# Minibinder replacements against a Dialister cyclophilin-like protein

The target was the cyclophilin-like domain-containing protein from Dialister.

Target sequence: MKKKWIALAALAASFALLTGCGSDTASAKSASAASAAVSAAPAKSQNKSGESAVKKSEERIIRITSGSHVIHAKLYDNAAARALWDKMPVTYSMQNLYNREMCFRMGAGSLPTKEAKDTGYKVGDISYWPPMGSLVILYSQNGEVFEQQPIGHTDDDISFFANMGTTPIIFEKSEV

Starting minibinder sequence: PSFEDQVADATSIFMDRVMRAIFKFLLKIRLDPNAGNPKVLGSFIEILMDDLADATEDFEQRMEQAIRDLLQ

The predicted pose of the binder on its target:
Amino acid sequence: MKKKWIALAALAASFALLTGCGSDTASAKSASAASAAVSAAPAKSQNKSGESAVKKSEERIIRITSGSHVIHAKLYDNAAARALWDKMPVTYSMQNLYNREMCFRMGAGSLPTKEAKDTGYKVGDISYWPPMGSLVILYSQNGEVFEQQPIGHTDDDISFFANMGTTPIIFEKSEV
Amino acid sequence: PSFEDQVADATSIFMDRVMRAIFKFLLKIRLDPNAGNPKVLGSFIEILMDDLADATEDFEQRMEQAIRDLLQ
């Protein structure tokens, strides 16, 4: 009985905390309305002949460092992964939650979510949970389905996360 | 870590755990074709309430530890 009232109070308190988290959309006005009219070179793009080779040859590999542990992940080719790539290098203080994930709340709206869907996951997945804007590294499988915007994946052994508390994790572009 | 860091950490974990519990409950309702059955819905509500109670207990333990560390 008393645990249920405690749960209700927790729910009410969380809503109060969420109301203070307004995303500042005004700063999102990128006014590059610059399509100002300059003439442009004719849109002749150059051609396509080499474009696909350039795009296909560029894989975005990142290095993730946690203390003495260094791992590599490949980012998917989507807008959310590109947005995260463009912020690197970053260091996030990530929390260990649910015996399954390292988690950092970037904030709702911090990354695009066009590919987000309710799905299970594989160990090594890196994804973004839209409701709170949490970047997660999934180091253990617990069978849960939840909303995930795919970001990337690592095949490296990440079981070492299971023994960590909140820790700074560095994300950087990797040239190799 | 400072007392303020420990409080911020505990609060952040609490918010995450509560929101995850709510969205897990909503997903169970959406994915289960039997969610209209009162017994099934009641079991989903019980899981939600247990998850919220667990989040509160975790927060209390972290705050108690933060206070003990402050008083040393």
């Amino acid at each position: 009985m008393k645990k249920k009232w405690i749960a209700l109070a927790a729910l009410a308190a969380s809503f109060a905390l969420l109301t203070g988290c307004g995303s500042d959309t005004a700063s999102a006005k990128s006014a590059s309305a610059a399509s100002a009219a300059v003439s442009a070179a004719p849109a002749k793009s150059q051609n396509k002949s080499g474009e696909s080779a350039v795009k296909k040859s560029e894989e975005r590999i990142i290095r993730i460092t946690s203390g003495s542990h260094v791992i590599h992940a490949k980012l998917y080719d989507n807008a959310a992964a590109r947005a995260l790539w463009d912020k690197m290098p970053v260091t996030y203080s990530m929390q260990n939650l649910y015996n399954r994930e390292m988690c950092f709340r970037m904030g709702a709206g911090s990354l695009p979510t066009k590919e987000a869907k309710d799905t299970g996951y594989k160990v090594g997945d890196i994804s973004y949970w839209p409701p709170m804007g949490s970047l997660v590294i999934l180091y253990s499988q617990n069978g849960e389905v939840f909303e995930q915007q795919p970001i990337g994946h690592t095949d490296d052994d990440i079981s070492f996360f299971a023994n960590m508390g909140t820790t700074p994790i560095i994300f950087e572009k990797s040239e190799v | 870590p400072s007392f303020e860091d420990q409080v911020a950490d505990a609060t952040s974990i609490f918010m995450d755990r509560v929101m995850r519990a709510i969205f897990k409950f909503l997903l169970k309702i959406r994915l289960d074709p039997n969610a209209g059955n009162p017994k099934v819905l009641g079991s989903f509500i019980e899981i939600l309430m247990d998850d919220l109670a667990d989040a509160t207990e975790d927060f209390e333990q972290r705050m108690e530890q933060a206070i003990r560390d402050l008083l040393q």

Every structure described here, and every gain, loss or tie, was estimated by computation rather than measured.

Candidate 1. The first replacement was D to E at position 16, in the binder's first helix, where the aspartate lay against target L97 and formed a salt bridge with target R105. The candidate ranked far worse than the starting design, which remained the incumbent. No reliable binding pose emerged. Since the charge was preserved, the extra methylene was presumably hard to accommodate in this setting.

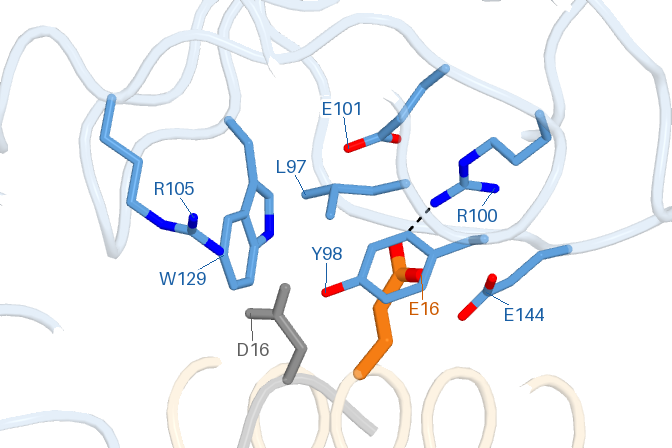
D to E at position 16, with the old side chain in gray, the new one in orange, and target residues, including L97, Y98 and R105, in blue. In every panel, a dashed line is a polar contact in that particular model; the discussion ignores those that don't recur across predictions.

Candidate 2. In the second helix, E to R at position 46 reversed the charge of a residue that grazed target K4. It came out behind in the prediction, with its placement on the target uncertain. Repulsion between arginine and the nearby lysine may have contributed.

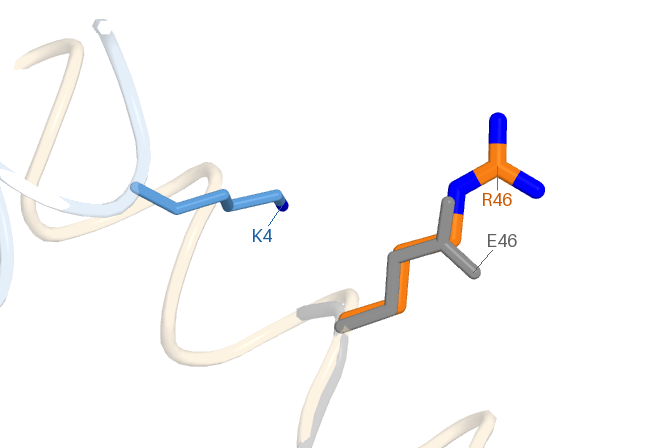
E to R at position 46, overlaid on the incumbent's pose beside target K4.

Candidate 3. Two side chains grew together, through V to L at position 18 and T to F at position 56. The valine had rested on target S14 and the threonine on target I6, both in a helix. The pair ranked far worse and could not be positioned with confidence. Crowding against that helix was plausible, although neither replacement could be singled out.

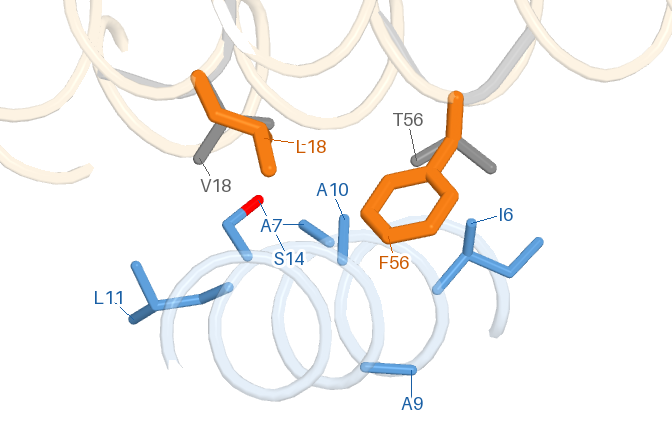
V to L at position 18 and T to F at position 56, overlaid on the incumbent's pose near target I6, A10 and S14.

Candidate 4. D to A at position 50 removed a second-helix carboxylate that had no consistent partner on the target. The prediction was about level with the incumbent, and the replacement was not kept. Alanine found no partner either, suggesting that the position mattered little to recognition.

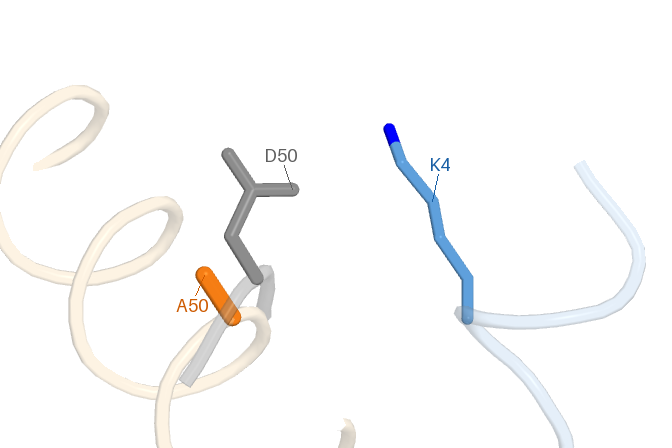
D to A at position 50, shown with target K4.

Candidate 5. Near the end of the first helix, R to K at position 30 altered the residue that formed a salt bridge with target D118. This candidate ranked better and became the incumbent. Lysine preserved the bridge. Its smaller charged group may have fitted more easily, but the contacts alone did not explain the gain.

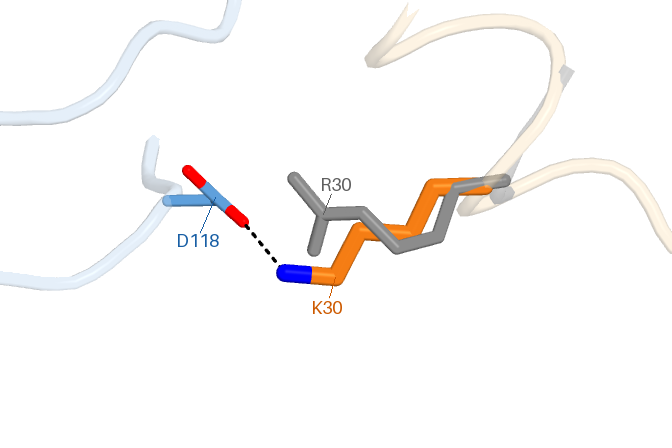
R to K at position 30, beside target D118.

Candidate 6. R to P at position 20 was combined with F to I at position 23. The arginine had lain against target Y98 and W129 and paired with E101, despite the target's similarly charged R100 nearby; the phenylalanine had covered target W129 and P131. The combination came out far behind in the prediction, without a dependable pose. Proline probably disturbed the helix while forfeiting the salt bridge, and isoleucine lacked an aromatic face, but their effects could not be separated.

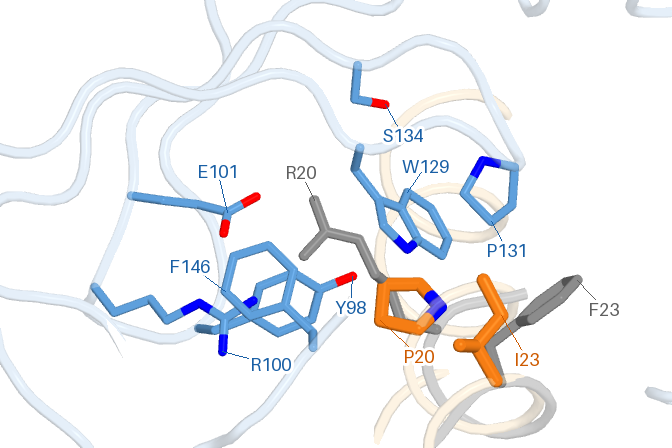
R to P at position 20 and F to I at position 23, overlaid on the incumbent's pose near target Y98, E101, W129 and P131.

Candidate 7. M to I at position 15 exchanged a flexible first-helix side chain that reached target L17, L18 and C21 for a shorter, branched one. The candidate came out ahead in the prediction and was carried forward. Isoleucine touched only target L17. The gain therefore did not reflect wider contact; perhaps the stiffer side chain had less freedom to lose on binding.

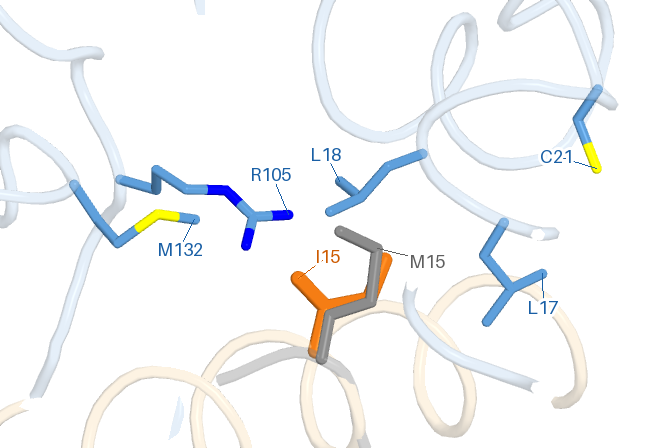
M to I at position 15, with target L17, L18 and C21.

Candidate 8. T to V at position 56 put a methyl group in place of the hydroxyl on the residue adjoining target I6. It ranked better, and valine joined K30 and I15 in the incumbent. The new residue made no persistent target contact in this model, leaving the reason unclear. A small, wholly nonpolar side chain may have suited the hydrophobic surroundings.

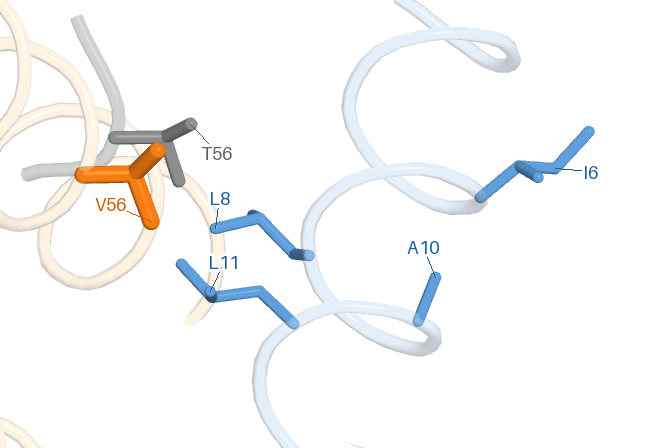
T to V at position 56, with target I6, A10 and L11.

Candidate 9. F to N at position 23 changed the ring lying on target W129 and P131, while A to V at position 35 changed a loop residue with no regular target contact. Together they ranked far worse. Asparagine still reached both partners, and valine gained none. Placing a small polar amide against those rings was the likelier cause, though the loop replacement could not be excluded.

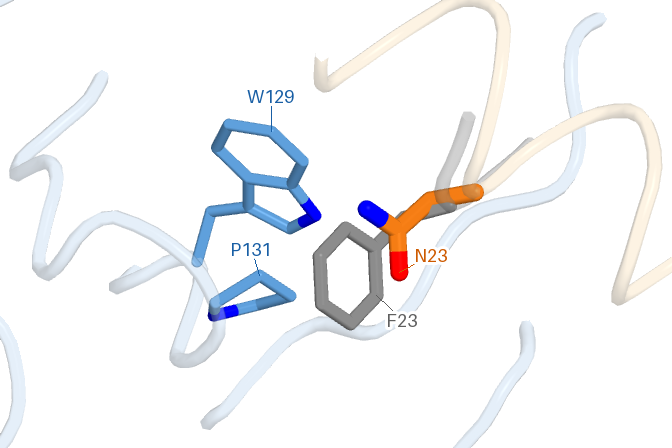
F to N at position 23, with target W129 and P131.

Candidate 10. The next replacement was R to L at position 17, where the binder's arginine leaned on target Y98 and shared a backbone hydrogen bond with it. The result ranked worse than the incumbent. Leucine stayed against the tyrosine, but the hydrogen bond disappeared and the binder shifted, apparently without enough compensation elsewhere.

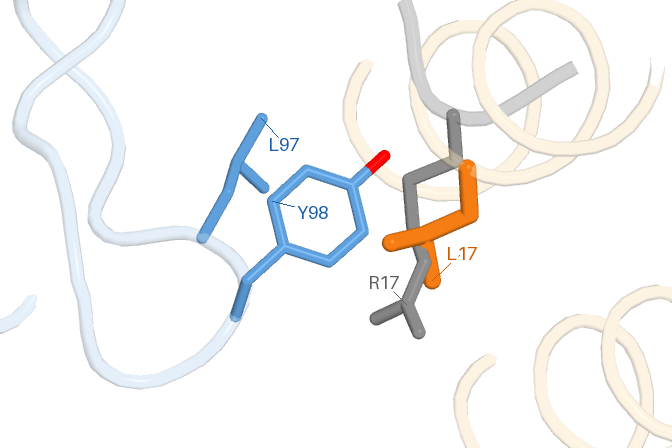
R to L at position 17, beside target L97 and Y98.

Candidate 11. R to M at position 17 altered the same partner of target Y98, and L to P at position 31 altered a residue that only brushed target D118 and V145. The prediction put this candidate far behind and gave no trustworthy arrangement of the complex. Proline may have distorted the end of the first helix, possibly compounding the loss of arginine.

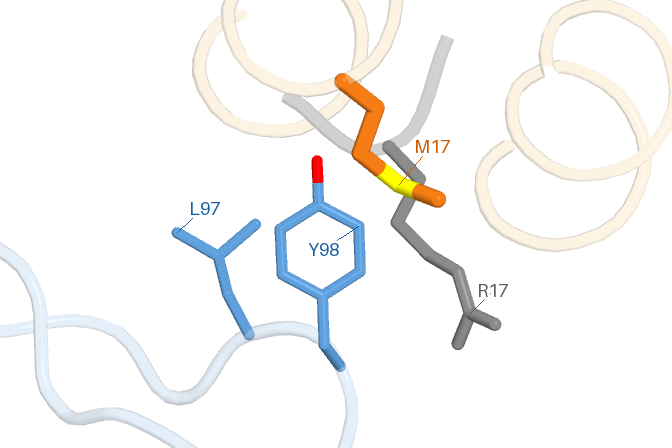
R to M at position 17, with target L97 and Y98.

Candidate 12. D to E at position 16 was tried on the updated incumbent, whose aspartate touched target L97 and had a backbone hydrogen bond with target Y98. Again it ranked far worse, and the binder's placement was unresolved. The longer acid still seemed a poor fit with its neighbors unchanged.

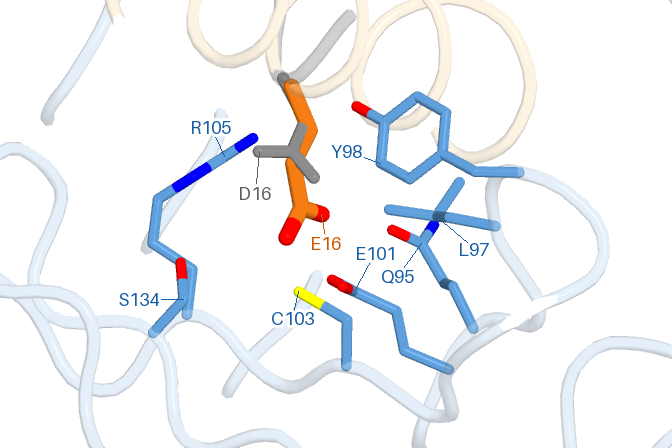
D to E at position 16, overlaid on the incumbent's pose among target L97, Y98, R105 and S134.

Candidate 13. E to R at position 57 reversed a second-helix charge that had no lasting contact with the target. The ranking was essentially unchanged, so the incumbent stood. Arginine also remained unengaged, which probably explained why either charge was tolerated.

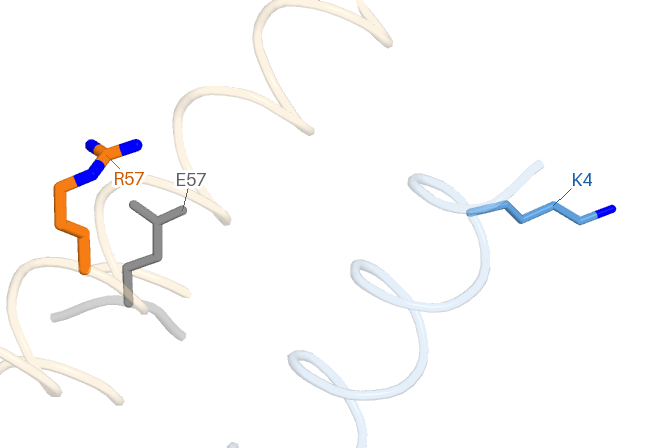
E to R at position 57, shown with target K4.

Candidate 14. D to V at position 16 substituted a branched hydrocarbon for the acid beside target L97 and Y98. This candidate came out far behind in the prediction. With no credible pose, the cause could only be inferred: the site appeared to need a polar group, suitably placed.

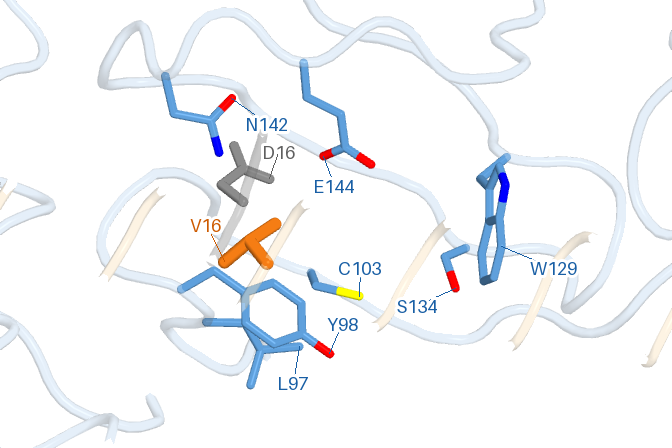
D to V at position 16, with target L97, Y98, C103 and S134.

Candidate 15. A to Y at position 8 and A to F at position 53 added an aromatic ring to each helix, where neither alanine had consistently met the target. The pair ranked worse. Phenylalanine settled against target K3, while tyrosine had no steady partner. These contacts did not account for the decline or show which ring was responsible.

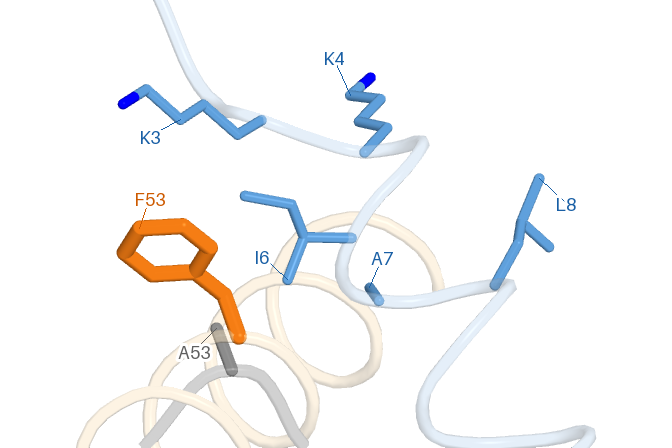
A to F at position 53, near target K3, I6 and A7.

Candidate 16. F to M at position 23 exchanged the ring on target W129 and P131 for a flexible hydrophobic chain. It came out behind in the prediction. Methionine kept both partners and binder M19 now reached target W129, but binder L27 lost touch with target F146. Hydrophobicity alone seemed unable to substitute for the flat shape of the ring.

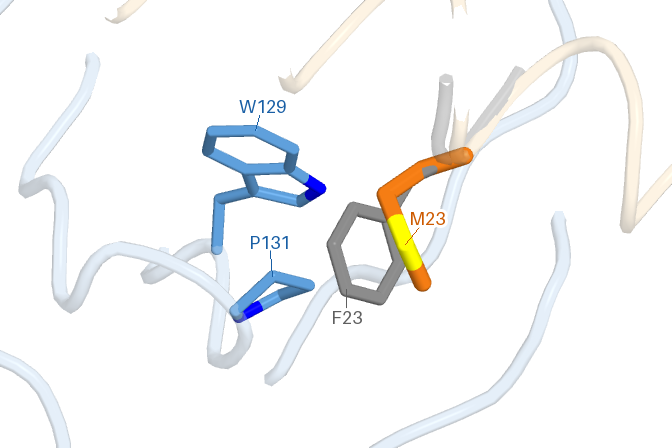
F to M at position 23, with target W129 and P131.

Candidate 17. D to E at position 16 was combined with R to L at position 17. The aspartate had rested on target L97 and the arginine on target Y98, and each had a backbone hydrogen bond with that tyrosine. The pair ranked better and became the incumbent, although each replacement alone had fallen behind the same design. In a shifted pose, glutamate lay against target L97 and C103, formed a salt bridge with R105 and hydrogen-bonded to S134, while leucine stayed on target Y98. Leucine probably allowed a repositioning that let the longer acid reach its polar partners.

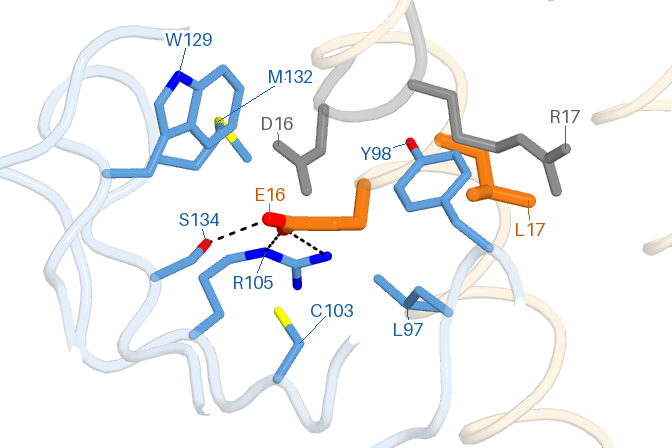
D to E at position 16 and R to L at position 17, among target L97, Y98, C103, R105 and S134.

Candidate 17 was the best overall, carrying I15, E16, L17, K30 and V56. It ranked far better than the starting design, and its interface was predicted with confidence.

Final minibinder sequence: PSFEDQVADATSIFIELVMRAIFKFLLKIKLDPNAGNPKVLGSFIEILMDDLADAVEDFEQRMEQAIRDLLQ

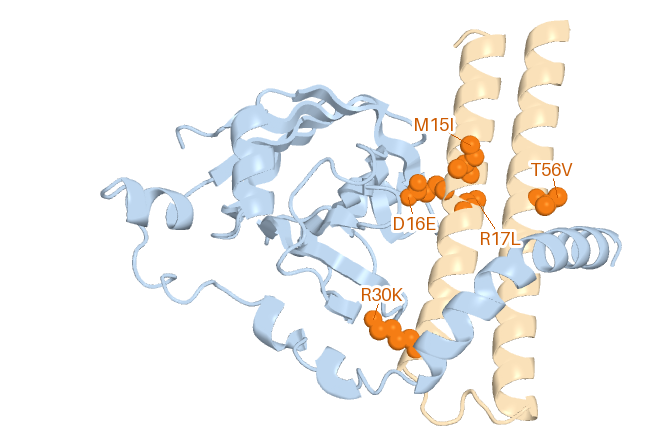
The final complex, with the target in pale blue, the binder in pale orange, and side chains that differ from the start as orange spheres.

The predictions favored an interface carried mainly by the binder's first helix. At one end, binder D9 and S12 hydrogen-bonded to target Q95, with further bonds to target T166 and R105 respectively, and binder I13 rested on target Q95 and L97; these positions were never varied. In the middle, the preference was for glutamate at 16 together with leucine at 17, near an R20 that paired with target E101. Farther along, it was for phenylalanine at 23 against target W129 and P131, and lysine at 30 opposite target D118. Binder M19 and L27 supplied further nonpolar contact. Compact hydrophobic residues were favored at 15 and 56, and the final model placed binder V56 against target I6.

The predictions disfavored valine at 16, either half of the favored pair alone, loss of the ring at 23, and arginine at 46 near target K4. Candidates with proline in the first helix or added bulk facing the target's N-terminal helix also ranked worse, though each carried two replacements. Charge changes at the unengaged positions 50 and 57 made little predicted difference.